Student: What are we starting from, and how does it sit?

The target is the sulfurtransferase TusA: MSVEFSLSVDARKMNCPLPILKMKRAIDTLEIGQNLELIATDPGSVADVNAWCRQTKHELLSEKQEGIEYFFYVKKTH

The binder is a nanobody, numbered sequentially along its chain: QVQLQESGGGLVQAGGSLRLSCAASGSDLKTYRTGWYRQAPGKQRELLASITLDGSTKYADSVKDRFTISRDNAKNTVYLQINSLKPEDTAVYYCNSLGETSEGIRRPYWGQGTQVTVSS

Predicted complex (target, then binder):
Amino acid sequence: MSVEFSLSVDARKMNCPLPILKMKRAIDTLEIGQNLELIATDPGSVADVNAWCRQTKHELLSEKQEGIEYFFYVKKTH
Amino acid sequence: QVQLQESGGGLVQAGGSLRLSCAASGSDLKTYRTGWYRQAPGKQRELLASITLDGSTKYADSVKDRFTISRDNAKNTVYLQINSLKPEDTAVYYCNSLGETSEGIRRPYWGQGTQVTVSS
């Protein structure tokens, strides 16, 4: 089952904290309840996205890895 | 604005084949990834196949032996060849494309769908 999203953010070839900053700007353009896909290649993004979601209270719906690419699905909760 | 139009659906007997088309139109839009989905009555919409700009393809396990996705860049069209059709393949088939609206920011666009009905 794939997560449906309203926006896909390509943050590949970016090192921390750039993927988080790009995602933050993008999620600000969504309506509450909409989902965002974030794609990153920096392995540090796994910890960073998890921490960011805990701190902001946005919901991390799922994450997966395909090769060197990390995919995160985040719901805007507020 | 991207506009997607599906075609090629119809009524076909079990064991038959159809070629679905997803034609994209719109000015100055960069399409990153196009996928084919289907939704049967009472079921959730499921991803069947996708093709990216660089030509990479992915398939759902349920269809990987029977369905083939391809793209004709000259016609801005993505195809889904659906072979060895079964009654359980009956559904509305949709295409979806990710259109880039700014660098690395992409939004999904959906077509209206094309009905595929497989009779026994």

Tutor: Every structure and binding effect here is a computed prediction, with no experiment behind it. The binder's CDR3 loop lies along the target's Phe5 to Asp10, pairing backbones with Ser8 and Asp10, and also reaches Lys22 on a helix. Outside that loop, the binder's Arg33, Arg45 and Lys58 form salt bridges with the target's Glu37, Glu4 and Glu66, respectively. We compare each mutant with the parent, the best design so far.

Student: Suppose we make Lys30Arg and Pro108Thr. Lys30 in CDR1 has no steady contact, and Pro108 in CDR3 rests on target Ser6. Is the binder predicted to be poorer?

Tutor: No, it is predicted to be better, and becomes the parent. Thr108 still rests on Ser6 and adds hydrogen bonds to the backbones of target Phe5 and Ser6. Unlike proline, threonine has a backbone NH and a hydroxyl to offer, which may explain the gain, though the contact-free Arg30 could contribute.

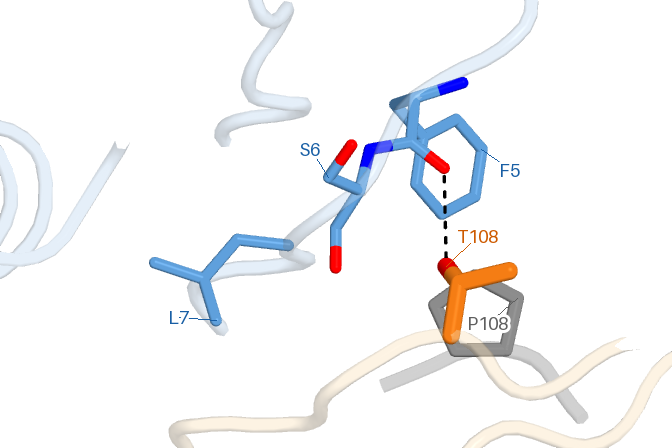
Pro108Thr beside target Phe5, Ser6 and Leu7, with the old side chain gray, the new one orange and target residues blue. These views use one predicted model apiece and draw its polar contacts as dashes; the description keeps to bonds found in a majority of the models.

Student: Would Arg33Ser with Arg106Ala be predicted to bind less well? Arg33 in CDR1 now only grazes target Phe5. Arg106 in CDR3 pairs backbones with target Ser8 and forms a salt bridge with Asp10, near the like-charged Arg12.

Tutor: Yes, far less well in the prediction, and no reliable pose emerges. Alanine cannot make that salt bridge, a plausible cause, but both arginines go together.

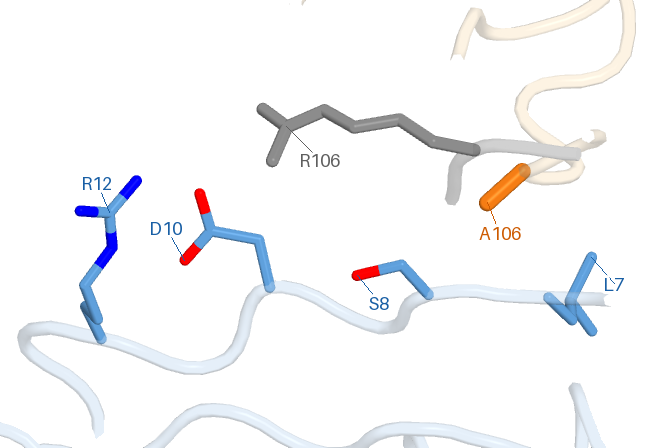
Arg106Ala, laid onto the parent's pose, near target Ser8, Asp10 and Arg12.

Student: Is Thr101Val with Ile105Val an upgrade? Both are in CDR3, where Thr101 has no steady partner and Ile105 lies against target Leu7, Val9 and Lys22.

Tutor: Yes, a predicted upgrade, and both swaps carry forward. Val105 keeps only Leu7, and Val101 has no steady partner, so the contacts don't explain the gain.

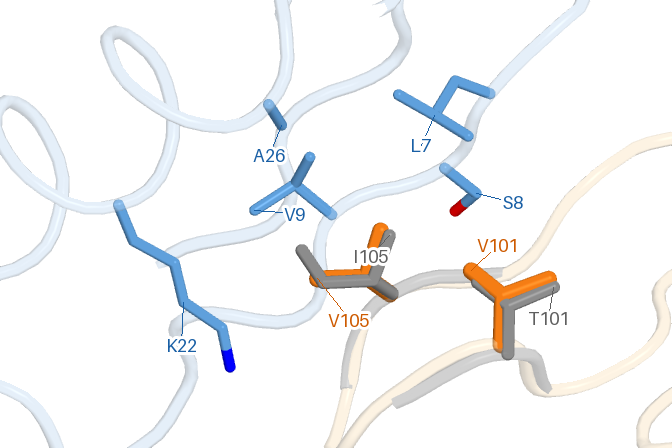
Ile105Val and Thr101Val, with target Leu7, Val9 and Lys22.

Student: What is your estimate for Val105Thr with Thr108Asn? Val105 touches target Leu7, and Thr108 bonds to Phe5 and Ser6.

Tutor: They weaken binding greatly, by this estimate. Asn108 keeps the hydrogen bonds, but Thr105 only skims the target, and the binder's Leu98 loses target Phe5. A hydroxyl probably suits the greasy Leu7 less than a methyl does.

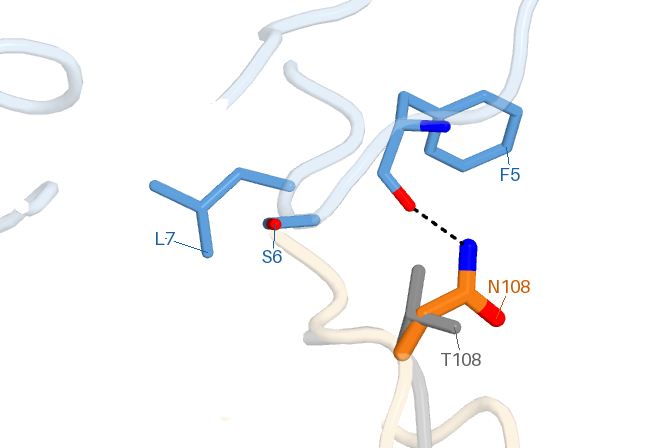
Thr108Asn beside target Phe5, Ser6 and Leu7.

Student: Suppose we make Gly104Ala and Val105Ala, where Gly104 pairs backbones with target Asp10 and Val105 meets Leu7. Is the binder expected to be poorer?

Tutor: Yes, much poorer, as modelled. The backbone bond survives, but Ala105 hardly reaches Leu7, and the binder's Glu103 loses its hydrogen bond to target Lys22. Alanine may be too short at 105, or restrict the loop at 104.

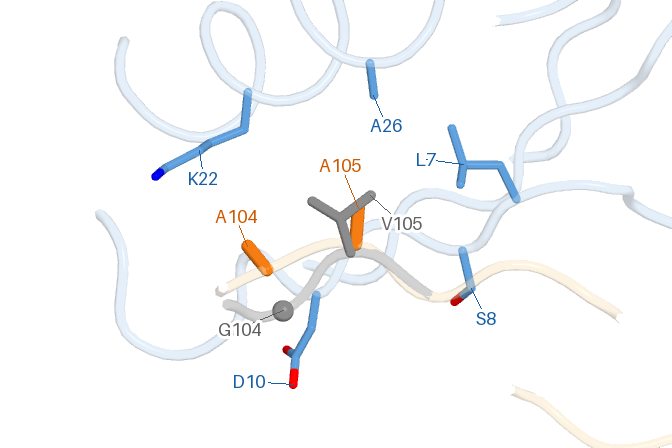
Gly104Ala and Val105Ala near target Leu7, Asp10 and Lys22.

Student: Would Gly104Asp with Arg106Met be expected to bind less well? Both old residues engage target Asp10, glycine by backbone and arginine by charge.

Tutor: Yes, far less well, by prediction. Asp104 gains a salt bridge to target Lys22 but sits against the like-charged Asp10, while Met106 keeps only the backbone bond to Ser8. The binder's Glu103 and Val105 lose their contacts too. Adding negative charge and removing positive charge beside Asp10 is probably costly.

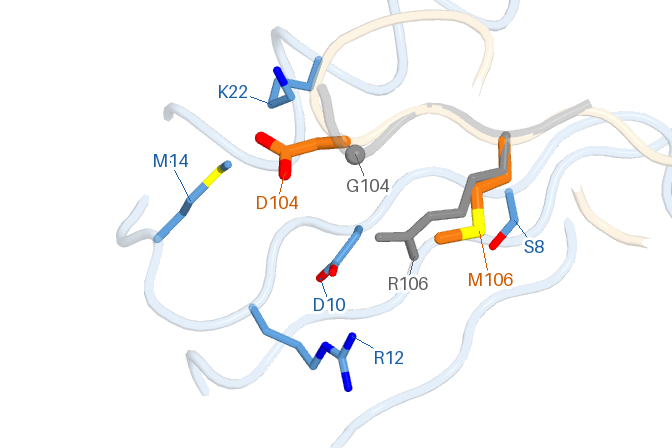
Gly104Asp and Arg106Met near target Ser8, Asp10, Arg12 and Lys22.

Student: Is Gly104Asp with Val105Ile an upgrade? The old pair touches target Asp10 and Leu7.

Tutor: No, a predicted downgrade. Asp104 again crowds Asp10, Ile105 touches Val9 instead of Leu7, and the binder's Glu103 lets go of Lys22. Repulsion may be responsible, with the retained Arg106 perhaps limiting the damage.

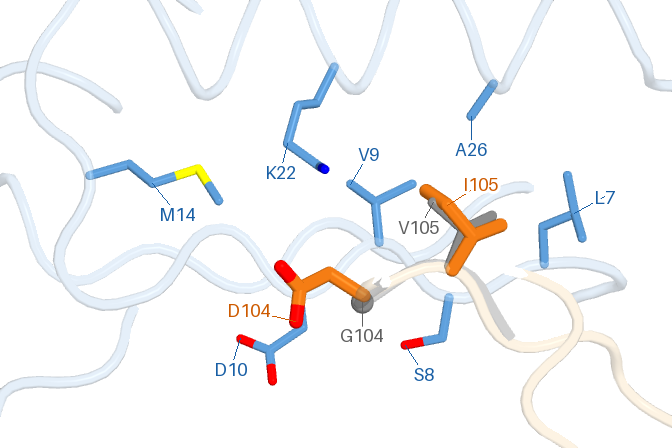
Gly104Asp and Val105Ile near target Leu7, Val9, Asp10 and Lys22.

Student: How do you rate Tyr32Phe with Thr108Leu? Tyr32 in CDR1 brushes target Arg12, and Thr108 bonds to Phe5 and Ser6.

Tutor: They weaken binding, by this estimate. Phe32 has no steady contact. Leu108 lies against Phe5 and Ser6 and keeps the backbone pairing, but loses the hydrogen bond to Phe5. Extra nonpolar contact seems not to replace the hydroxyl.

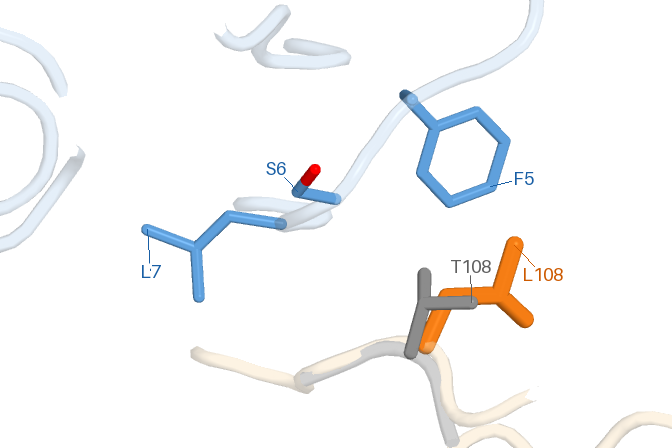
Thr108Leu beside target Phe5, Ser6 and Leu7.

Student: Suppose we make Gly99Arg and Ser102Ala, at CDR3 positions with no steady target contact. Is the modelled binder poorer?

Tutor: No, the prediction is better, and this becomes the parent. Neither new residue finds a steady partner. The framework's Trp110 now rests on target Glu4, but it does so in both Gly104Asp mutants too, so the cause is unclear.

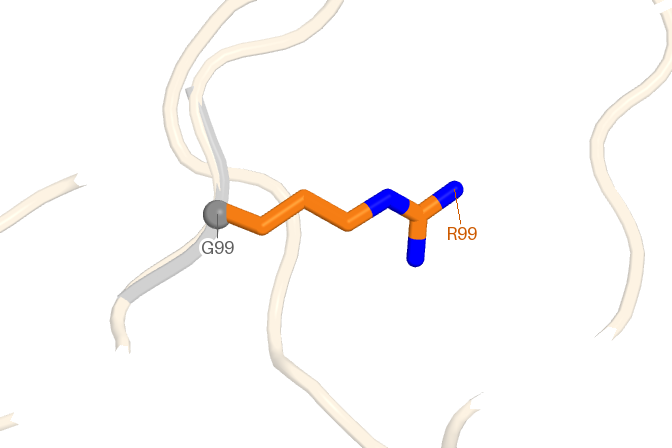
Gly99Arg, with no target residue near enough to draw.

Student: Would Tyr32Leu with Arg33Lys be predicted to bind less well? The old residues only brush target Arg12 and Phe5.

Tutor: Yes, the computed loss is large. Neither new residue holds the target, and the binder's Leu98 loses Phe5 while Arg106 loses Asp10. These CDR1 positions may help support CDR3.

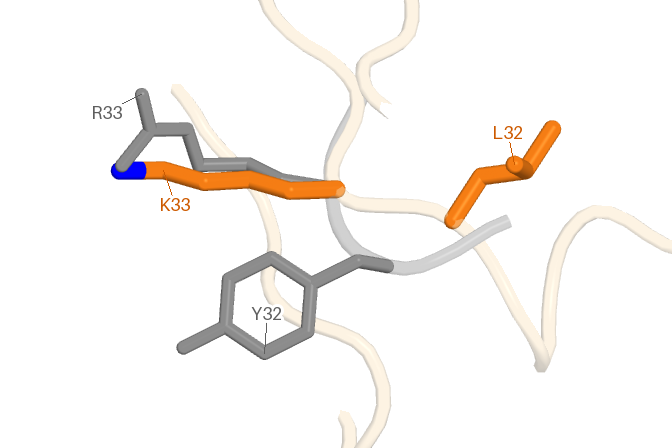
Arg33Lys and Tyr32Leu, with the old binder laid onto the new pose and no target residue near enough to draw.

Student: Is Leu98Ile with Thr108Val an upgrade? Leu98 in CDR3 lies against target Phe5, and Thr108 bonds to that residue's backbone.

Tutor: No, a large predicted downgrade. Ile98 loses Phe5, and Val108 touches it without the hydrogen bond. New bonds from the binder's Gln39 to target Ser2 and Trp110 to Phe5 don't compensate. Leucine's shape and threonine's hydroxyl may both matter.

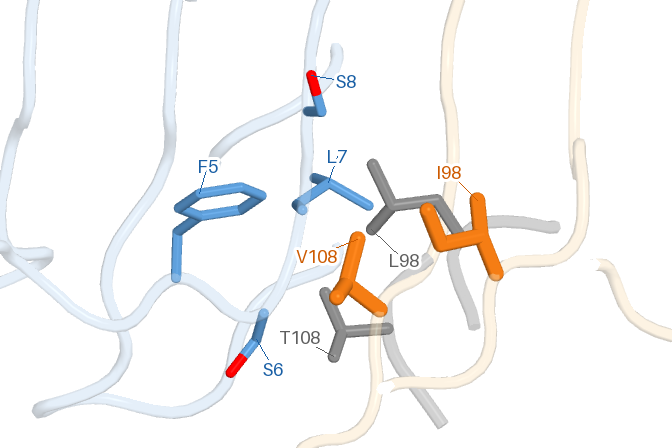
Thr108Val and Leu98Ile near target Phe5, Ser6 and Leu7.

Student: What is your estimate for Gly104Ile with Arg106Asn, replacing two partners of target Asp10?

Tutor: They weaken binding sharply, by this estimate, leaving no trustworthy pose. Bulk at 104 and the lost charge at 106 are both plausible causes.

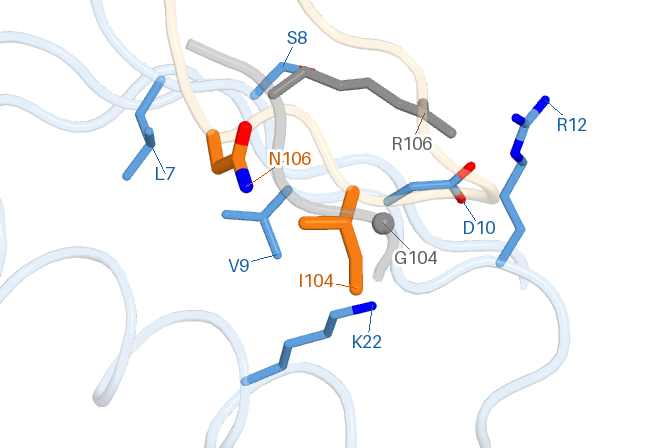
Gly104Ile and Arg106Asn, laid onto the parent's pose, near target Ser8, Asp10 and Lys22.

Student: Suppose we make Val105Ile and Thr108Asn, changing the partners of target Leu7, Phe5 and Ser6. Is the binder predicted to be poorer?

Tutor: Yes, poorer in the prediction. Ile105 reaches Leu7, Val9 and Lys22, and Asn108 keeps the hydrogen bonds, yet the binder's Leu98 loses Phe5 and Trp110 loses Glu4. Leu98 slips in both Asn108 mutants, so asparagine may disturb that corner.

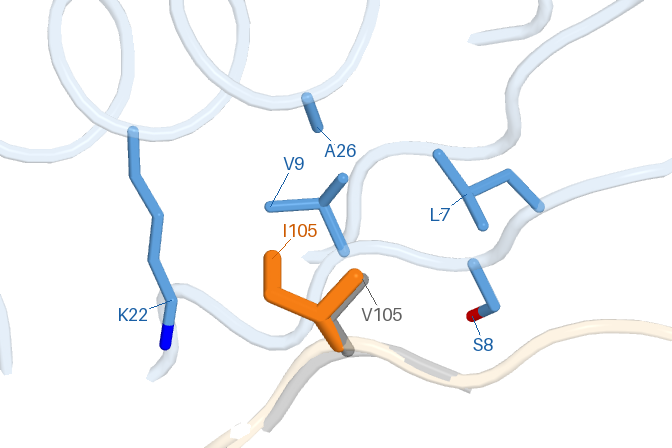
Val105Ile near target Leu7, Val9 and Lys22.

Student: Would Tyr32Trp with Val105Gln be expected to bind less well? Tyr32 grazes target Arg12, and Val105 rests on Leu7.

Tutor: Yes, less well, as computed. Trp32 still grazes Arg12, but Gln105 only skims Leu7, Ser8 and Ala26, and the binder's Glu103 loses Lys22. A polar amide probably fits this nonpolar patch poorly.

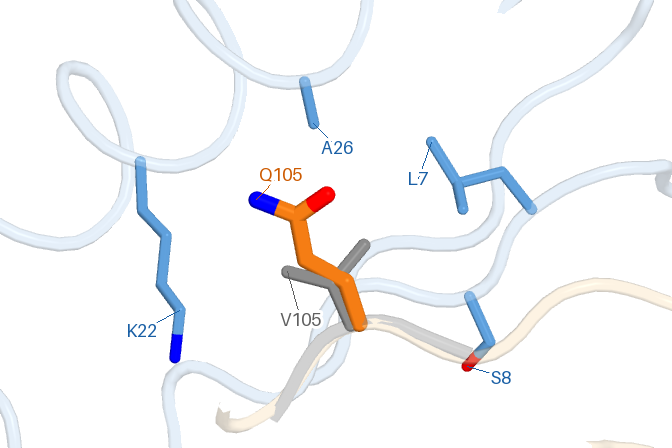
Val105Gln near target Leu7, Ser8 and Ala26.

Student: Is Gly104Leu with Arg106His an upgrade? The old residues bond to target Asp10 and Ser8.

Tutor: No, a steep predicted downgrade, with no dependable pose. Leucine may crowd the loop, and the shorter, mostly neutral histidine is unlikely to replace the salt bridge.

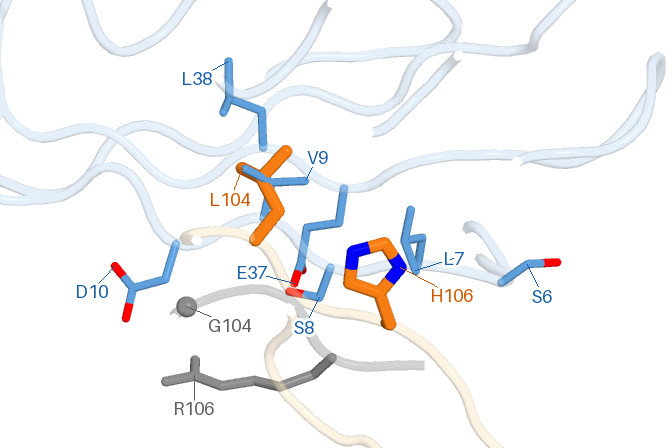
Arg106His and Gly104Leu, laid onto the parent's pose, near target Ser8, Val9 and Asp10.

Student: How do you rate Tyr32Trp with Arg106Val? Tyr32 brushes target Arg12, and Arg106 holds Ser8 and Asp10.

Tutor: They weaken binding greatly, by this estimate. Val106 keeps only the backbone bond to Ser8, Trp32 has no steady contact, and the binder's Arg45 and Trp110 lose target Glu4. The other Trp32 mutant suffers less, which points toward the missing arginine without proving it.

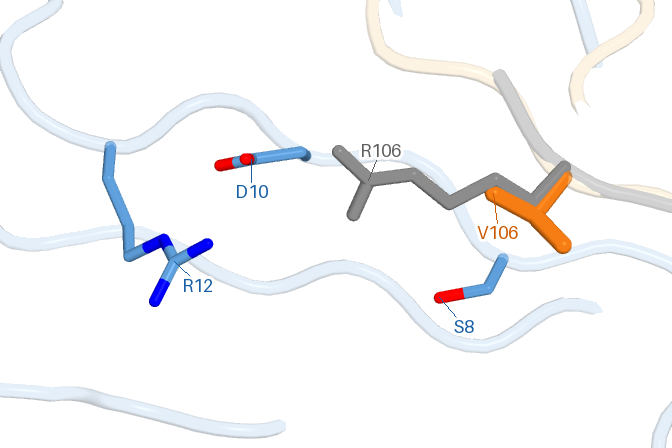
Arg106Val near target Ser8, Asp10 and Arg12.

Student: Suppose we make Leu98Phe and Arg107Trp, where Leu98 lies on target Phe5 and Arg107 in CDR3 lies on Leu7. Is the binder expected to be poorer?

Tutor: Yes, far poorer by prediction, and its placement becomes uncertain. The two rings may be too bulky, though there are no reliable contacts to judge from.

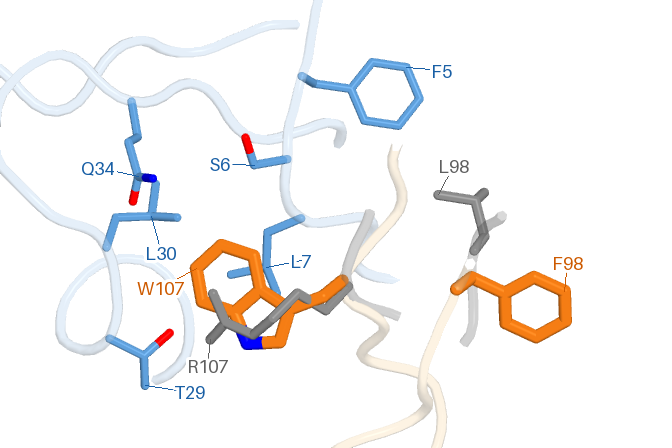
Arg107Trp and Leu98Phe near target Phe5, Leu7 and Thr29.

Student: Would Arg33Val with Leu98Tyr be predicted to bind less well? Both old residues meet target Phe5, Arg33 only faintly.

Tutor: Yes, far less well, as modelled. Neither replacement holds the target, and the binder shifts. Its Arg107 gains a bond to target Thr29, but Arg106 loses Asp10. Like isoleucine, tyrosine seems unable to reproduce leucine's fit against Phe5.

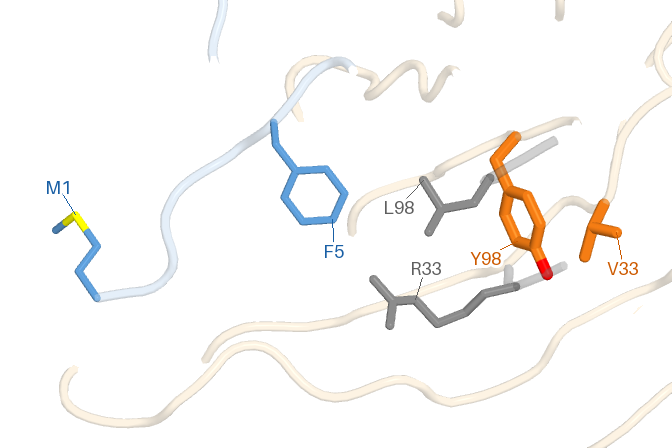
Leu98Tyr and Arg33Val near target Met1 and Phe5.

Student: Which design comes out best overall?

Tutor: The one carrying Lys30Arg, Gly99Arg, Thr101Val, Ser102Ala, Ile105Val and Pro108Thr. It is predicted to bind far better than the start, with a confidently modelled interface.

Its sequence is: QVQLQESGGGLVQAGGSLRLSCAASGSDLRTYRTGWYRQAPGKQRELLASITLDGSTKYADSVKDRFTISRDNAKNTVYLQINSLKPEDTAVYYCNSLREVAEGVRRTYWGQGTQVTVSS

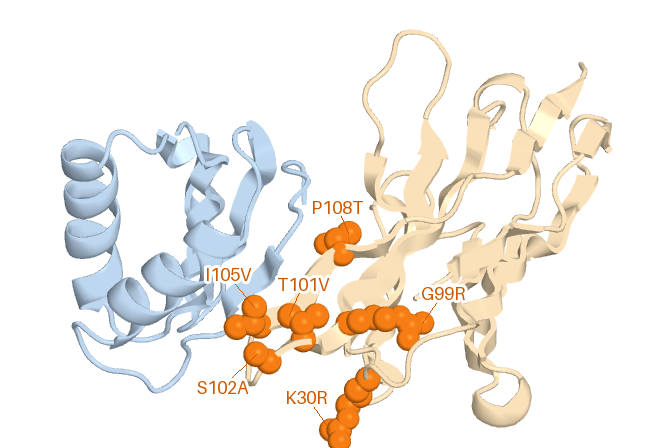
The final complex, target pale blue and binder pale orange, with side chains that differ from the start as orange spheres.

Student: So what does this target want from a binder?

Tutor: The predictions favor a CDR3 that pairs backbones with target Ser6, Ser8 and Asp10. Along it, they favor glycine at 104, a compact nonpolar valine at 105 against Leu7, arginine at 106 for Asp10, and threonine at 108 bonding to the Phe5 backbone. Leu98 covers target Phe5, Arg107 lies on Leu7, and Glu103 bonds to Lys22. Around the loop, the binder's Arg45 and Trp110 meet target Glu4, and Lys58 meets Glu66.

They disfavor bulk or negative charge at 104, polar or tiny side chains at 105, losing arginine at 106, purely nonpolar residues or asparagine at 108, and replacing Leu98, Tyr32 or Arg33. Because the swaps always come in pairs, each single-position preference remains an inference.